Mutations in a minibinder against a LysM protein

The target is a LysM peptidoglycan-binding domain-containing protein from Bacillota.

Target sequence: MPTRQLPPCASGRYWRVKRGDTLYLIAIKSGITVTTLRQLNPNVDPNNLRVGSLICLPPEQPCPSGIYWEVAAGDTLYSIARATNTTVKKLLELNPNIEPNNLQIGQNICLPG

Starting binder sequence: SEYEALKALYANATDPRTRKKLLLLIAYYSARSEIKREAGKMSKAQAKRHFDSIDAYAEEVFKGKGIFYEIFLRLKRQ

Folding the sequences together gives this model.
């Protein structure tokens, strides 16, 4: 067994860095925002990816639970996470295209279920 | 904004192929915007390589895709 520990990754899905990859390009190829990808990989330097290293990805869409939170005035990912007993990190993993600081009233946020 | 418009289109689309293309456009725009925001923290050459890389990839993805290609071109100009 390799002794190298996999980086923490709730989804268990990884992207193996290839020559020419950047976090920007990986985000596009994965259909997620760079913000989400950086939140899942807080210790990765976007300008210095090592070929062969692993980048944590969110779960594959659509919403696995089928349960959504409709954003209301004053909601943040933090308040939604608290209200639904989960974490902001988990919500970002399930919702790769949201902007954490720009939630829109009426927007649907996939919940873990 | 163009980003908000794309998110609204994605939220209302039901066709899986359309949703996939919109998701890729949203991801492209987000990445392009992030490179612009971070450009002062990297060399000019590095910023240019990032723009060129994502623009080339998006070009290949959306070439021949009608309205989605036109949206890509509009986003690229911003």
């Amino acid at each position: 067994m390799p002794t190298r520990q996999l980086p923490p990754c709730a989804s268990g899905r990884y992207w193996r860095v290839k020559r020419g990859d950047t976090l920007y390009l990986i985000a596009i190829k994965s259909g997620i925002t760079v913000t989400t990808l950086r939140q899942l990989n807080p210790n990765v330097d976007p300008n210095n990816l090592r070929v062969g290293s692993l980048i944590c990805l969110p779960p594959e869409q659509p919403c696995p639970s089928g349960i959504y939170w409709e954003v209301a005035a004053g909601d943040t990912l933090y308040s939604i996470a608290r209200a639904t007993n989960t974490t902001v990190k988990k919500l970002l993993e399930l919702n790769p295209n949201i902007e954490p600081n720009n939630l829109q009233i009426g927007q649907n946020i996939c919940l873990p279920g | 904004s163009e980003y908000e418009a794309l998110k609204a289109l994605y939220a209302n689309a039901t066709d899986p192929r359309t949703r996939k293309k919109l998701l890729l456009l949203i991801a492209y725009y987000s990445a392009r915007s992030e490179i612009k925001r971070e450009a002062g923290k990297m060399s000019k050459a590095q910023a240019k390589r990032h723009f060129d890389s994502i623009d080339a990839y998006a070009e290949e993805v959306f070439k021949g895709k009608g309205i989605f290609y036109e949206i890509f071109l509009r986003l690229k100009r911003q």

All structures here are computed, so every effect on binding is a prediction and not a measurement.

1. The double mutation A27F/H50L leaves predicted affinity about level with the starting binder, which remains the template. On binder helix 2, phenylalanine keeps alanine's contact with target G31 and adds I32. On helix 3, leucine still lies against target T22 and Y24 but cannot make histidine's hydrogen bond to target N47. The binder shifts, and its Y3, L23 and S30 leave target E99, N97 and T33, respectively. A gain and a loss may be cancelling.

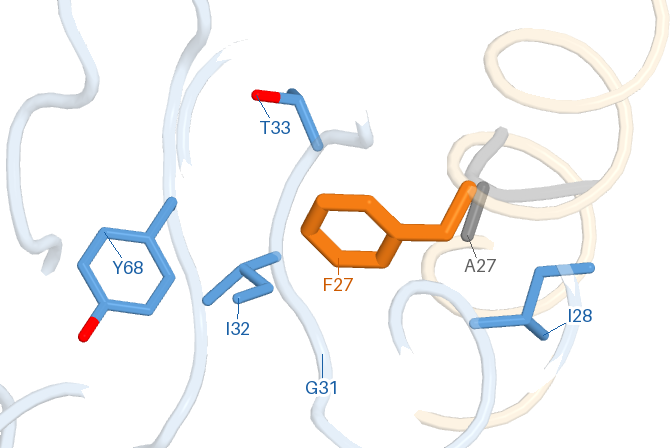
A27F near target G31 and I32, with the old binder overlaid on the new pose, the old side chain gray, the new one orange and target residues blue. In every panel, a dashed line is a polar contact in that particular model; the text counts only contacts that most of the models share.

2. With A27L alone, predicted affinity rises, and this mutant becomes the template. Where alanine meets only target G31, leucine spans I28, G31, I32 and T33. The binder moves and gives up the same Y3, L23 and S30 contacts as before. Burying a branched, nonpolar side chain where the target helix runs into a loop probably outweighs those losses.

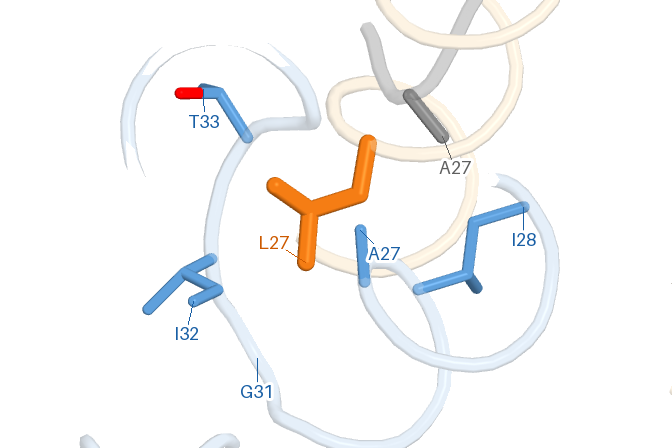
Binder mutation A27L beside target I28, G31, I32 and T33.

3. P16L, in binder helix 2, is predicted to be tolerated without benefit, so the template keeps proline. Although the pose shifts, neither side chain makes lasting contact with the target, which fits the lack of effect.

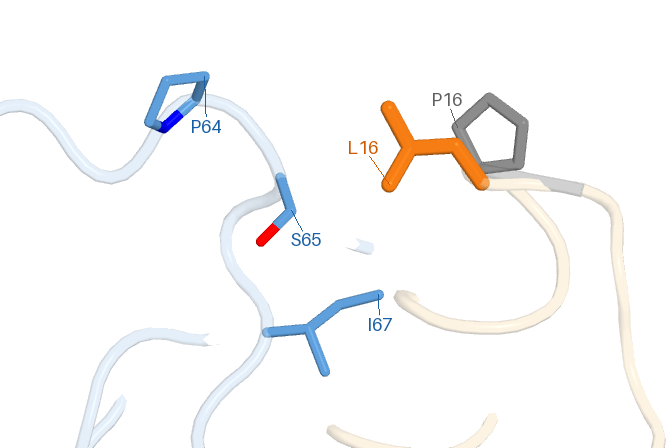
P16L with target P64, S65 and I67, the old binder overlaid on the new pose.

4. The E34W/I35Y mutant is far less likely to bind, by the model, and is dropped. In the template's helix 2, E34 rests against target Y24 and V34 and forms a salt bridge with target R38, while I35 also meets target Y24. The mutant cannot be placed reliably. Loss of the charge pair and crowding by the aromatic rings are both plausible causes, but the two mutations cannot be judged separately.

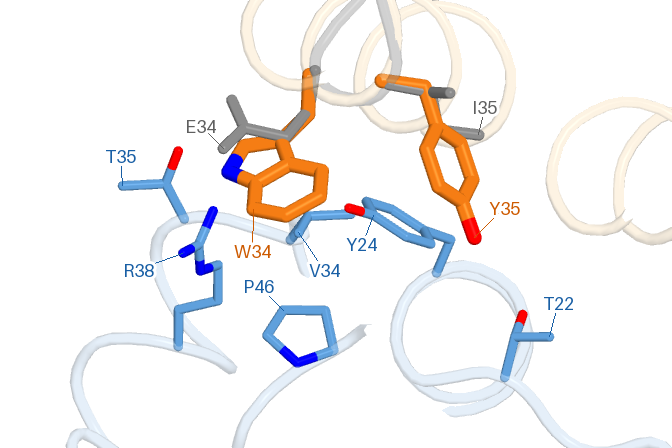
E34W/I35Y overlaid on the template's pose, near target Y24, V34 and R38.

5. Predicted affinity falls sharply with L27A/S53E, and the template stands. Alanine retains target G31 and I32 but loses I28 and T33. On binder helix 3, serine's hydrogen bond to target T22 gives way to a glutamate that only grazes T22 and L25. In the shifted pose, binder S30 meets target T33 and hydrogen-bonds to the V34 backbone, and binder A31 meets target Y24, but these gains do not compensate. Removing leucine probably explains part of the fall, leaving glutamate's share uncertain.

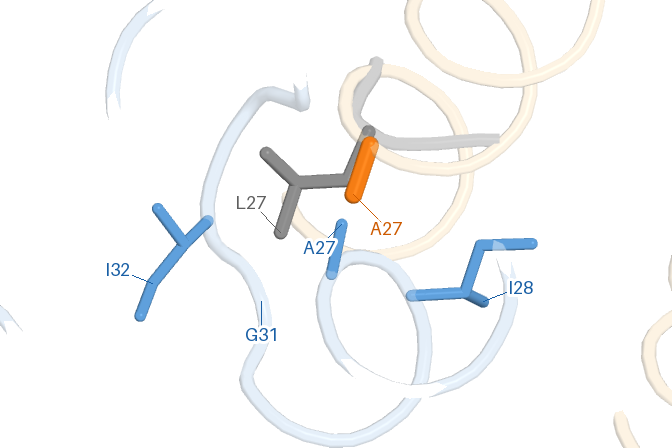
L27A near target I28, G31 and I32, the old binder overlaid on the new pose.

6. A31W is predicted to be severely damaging and is not kept. The template's alanine, on helix 2, sets its methyl group directly against target I28. With tryptophan, no dependable arrangement of the complex emerges. The helix probably approaches too closely here to admit an indole ring.

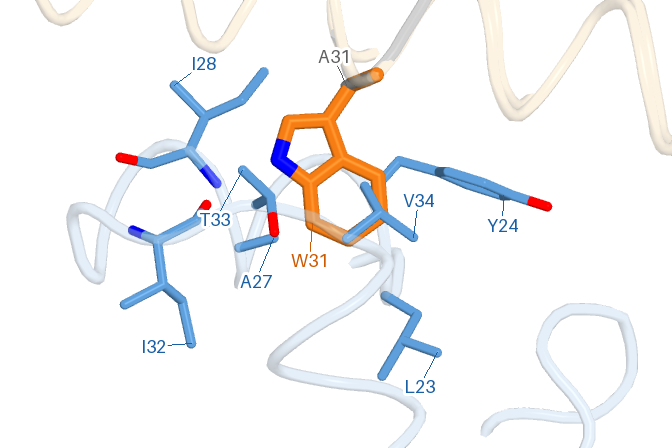
A31W overlaid on the template's pose, among target Y24, I28 and V34.

7. S53Q/Y57T makes binding much less likely, by the model, and is rejected. On the template's helix 3, S53 hydrogen-bonds to target T22, and Y57 covers target L25, I28 and K29. The mutant's position on the target is uncertain. Glutamine may be too long for serine's hydrogen bond and threonine too short to replace the ring, and either could account for the result.

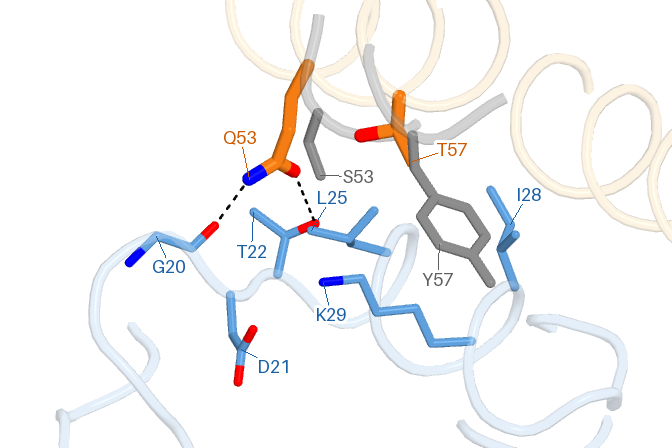
S53Q/Y57T with target T22, L25, I28 and K29.

8. P16Q leaves predicted affinity essentially unchanged, and proline stays. The pose shifts, but glutamine, like proline and leucine, finds no stable partner on the target. Similar results with polar and nonpolar replacements suggest that this position contributes little to recognition.

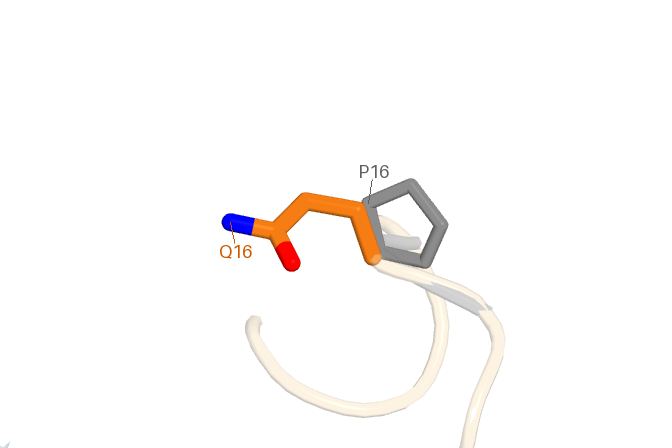
P16Q with the old binder overlaid on the new pose and no target residue near enough to draw.

9. With I54R, predicted affinity falls steeply, so isoleucine is retained. From binder helix 3, I54 nestles against Y24, L25 and I28, a hydrophobic patch on a target helix. The arginine mutant yields no trustworthy pose, plausibly because a long, charged side chain would have to shed water and fit against a nonpolar surface.

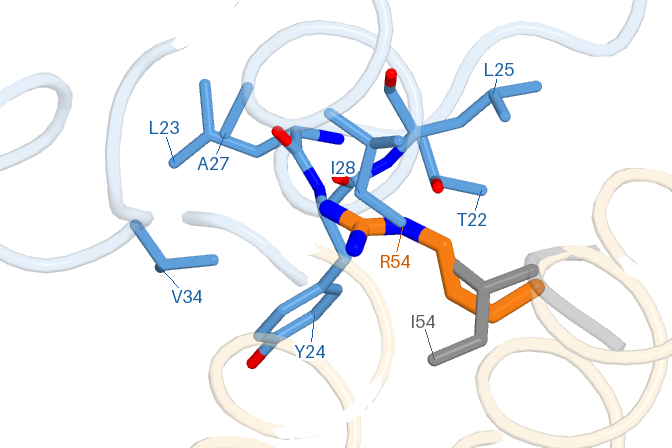
I54R overlaid on the template's pose, facing target Y24, L25 and I28.

10. Y28F/I54T is predicted to be tolerated but offers no advantage, and the template is unchanged. Binder residue 28, on helix 2, only brushes target I28 with or without its hydroxyl. In the shifted pose, T54 lightly touches target Y24, L25 and I28, where isoleucine sits snugly. A smaller, β-branched residue thus seems acceptable, although compensation by Y28F cannot be excluded.

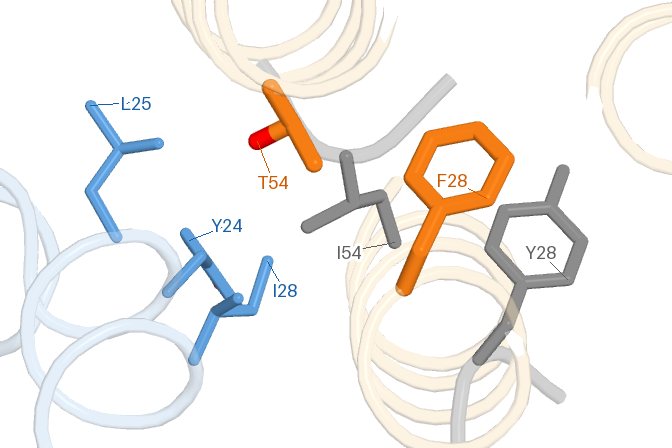
Y28F/I54T beside target Y24, L25 and I28.

11. The H50E mutant is much less likely to bind, by the model, and is set aside. Histidine lies against target Y24 and hydrogen-bonds to N47, whereas glutamate keeps Y24 but contacts and hydrogen-bonds to target T22. As the binder moves, its M42 reaches target Y24 and its Q46 hydrogen-bonds to target N47, but its E38 loses a salt bridge with target R38. That loss, or the cost of partly burying a carboxylate, may outweigh the new contacts.

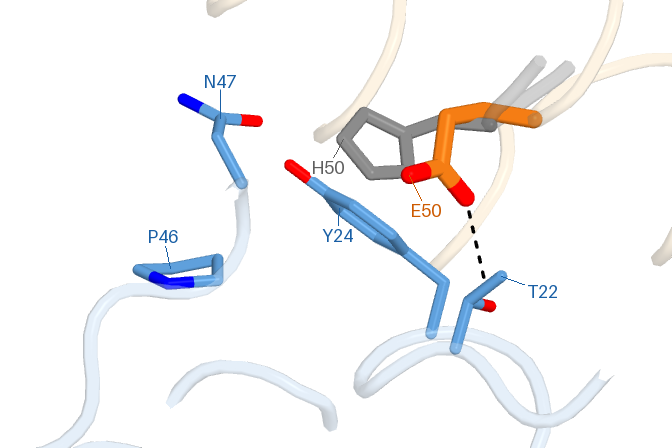
H50E with target T22, Y24, P46 and N47.

12. I54F is predicted to be highly damaging and is discarded. Isoleucine's fit against target Y24, L25 and I28 gives way to a complex with no well-defined geometry. Phenylalanine is also hydrophobic, so shape is the likelier problem. Together with arginine and threonine, it suggests a space that accepts a smaller side chain more readily than a larger one.

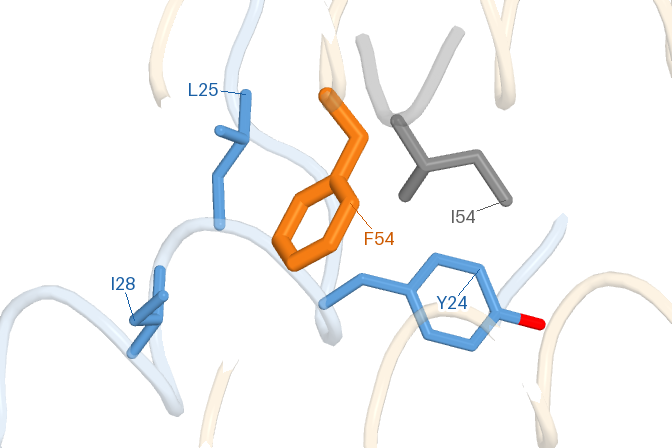
I54F facing target Y24, L25 and I28.

13. Predicted affinity falls with I35V, and the template keeps isoleucine. Both residues reach from binder helix 2 to target Y24, so a change of partners does not explain the result. Valine is shorter by a carbon and may cover the ring less fully in the shifted pose.

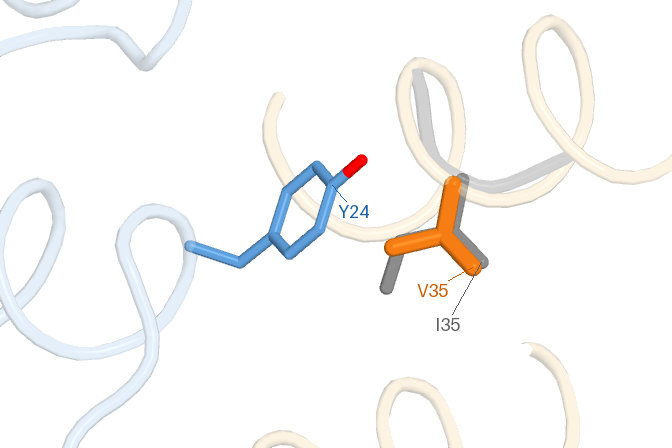
I35V beside target Y24, the old binder overlaid on the new pose.

14. Y57E causes a large fall in predicted affinity and is not adopted. Tyrosine stretches across target L25, I28 and K29, while glutamate, in an altered pose, keeps L25 and K29 but loses I28. No salt bridge to the lysine appears. This site seems to reward a broad ring over nonpolar atoms more than a complementary charge.

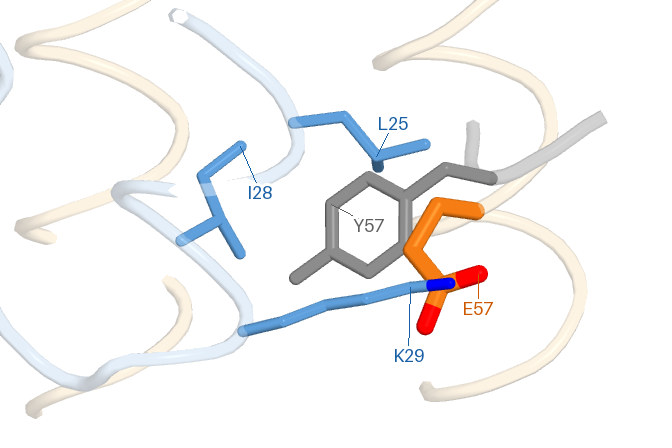
Y57E with target L25, I28 and K29.

15. The L27W mutant is less likely to bind, by the model, so leucine stays. Tryptophan holds on to target I28 and G31 but loses I32 and T33 as the binder shifts. Despite its size, the rigid, flat ring apparently follows this target loop less well than leucine does.

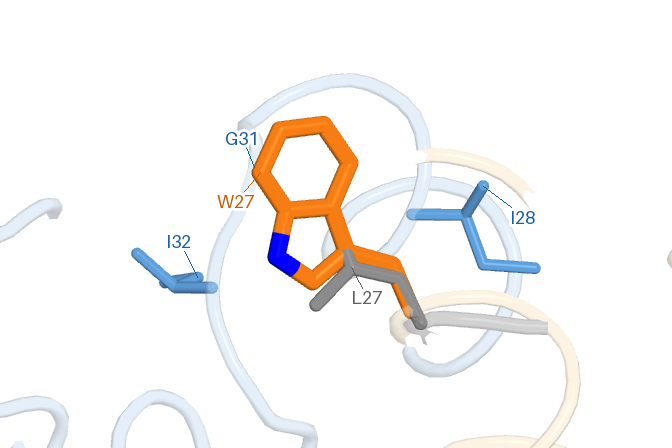
L27W near target I28, G31 and I32, the old binder overlaid on the new pose.

16. Y10R, in binder helix 1, is predicted to be advantageous and enters the template. The pose changes, but neither tyrosine nor arginine touches the target consistently, so the contacts do not explain the gain. An indirect effect through surface charge or the binder's own fold is possible.

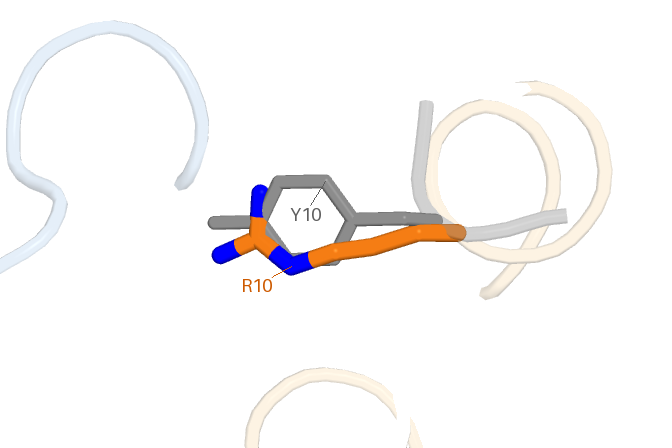
Y10R with the old binder overlaid on the new pose and no target residue within drawing range.

17. Predicted affinity rises with Q46D/H50N, and both helix 3 mutations are carried forward. Aspartate preserves glutamine's contact with target N47. In the current template, H50 touches target Y24 and N47 without a hydrogen bond, whereas asparagine keeps Y24 and hydrogen-bonds to N47. The binder resettles, bringing its loop residue M42 onto target Y24 and its S53 onto target L25. Shorter side chains may let the helix sit closer, though neither mutation can be credited alone.

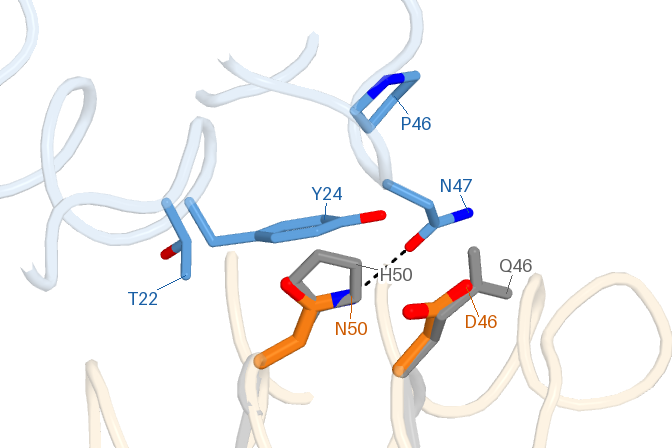
Q46D/H50N near target T22, Y24 and N47, the old binder overlaid on the new pose.

18. K7L makes little difference to predicted affinity, and the template retains lysine. The pose moves, but neither residue at this helix 1 position engages the target steadily, so the added hydrophobic surface apparently goes unused.

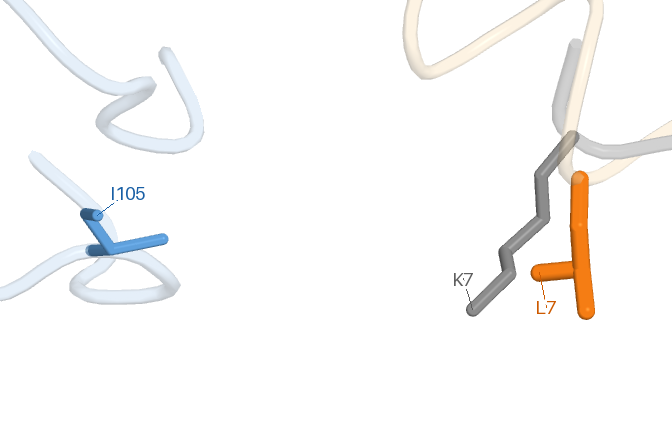
K7L with target I105.

19. R10Y/S53E is predicted to be strongly damaging and is not kept. Binder residue 10 has no persistent target contact in either form. Serine hydrogen-bonds to target T22 and lies against T22 and L25, while glutamate touches target G20 and T22 without that bond. Binder M42 also slips off target Y24. Glutamate may fit poorly, but both mutants containing it also undo a favorable mutation, so its own cost is unresolved.

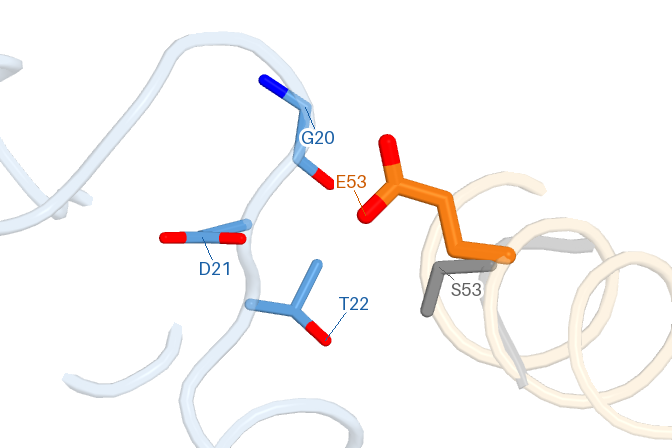
S53E near target G20, D21 and T22, the old binder overlaid on the new pose.

The best design of the series carries Y10R/A27L/Q46D/H50N. By the model, it is far more likely to bind than the starting binder, and its interface is predicted with confidence.

Final binder sequence: SEYEALKALRANATDPRTRKKLLLLILYYSARSEIKREAGKMSKADAKRNFDSIDAYAEEVFKGKGIFYEIFLRLKRQ

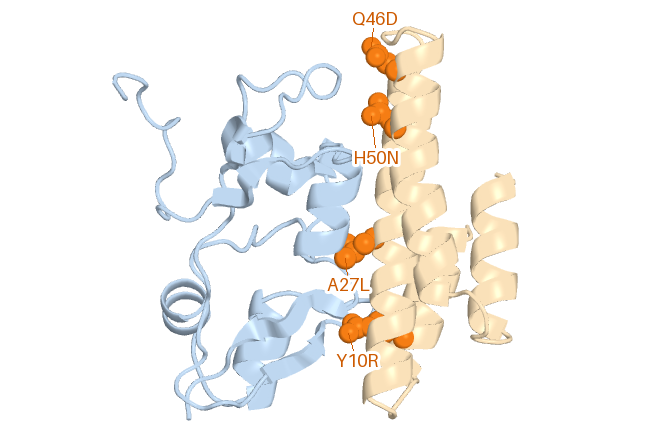
The whole final complex, with the target pale blue, the binder pale orange and side chains that differ from the start as orange spheres.

The predictions favor a binder whose helices 2 and 3 cover target Y24, L25 and I28 with closely fitted, largely nonpolar side chains. On the binder, that means a small residue at 31, isoleucine over valine at 35, a compact branched residue at 54 and tyrosine at 57, with Y28 and M42 adding contact. Leucine is the preferred residue at binder position 27, where it follows the target loop from G31 to T33.

Around this core, the favored design pairs binder E34 with target R38 and uses short polar side chains: S53 hydrogen-bonds to target T22, while N50, accompanied by D46, meets target N47. Away from the interface, the model prefers arginine to tyrosine at binder position 10 and is indifferent to the changes tried at 7 and 16.

The predictions argue against tryptophan at binder positions 27 and 31, phenylalanine or arginine at 54, and glutamate at 50 or 57. Larger residues at 34, 35 and 53 also look unfavorable, although that evidence comes only from double mutants.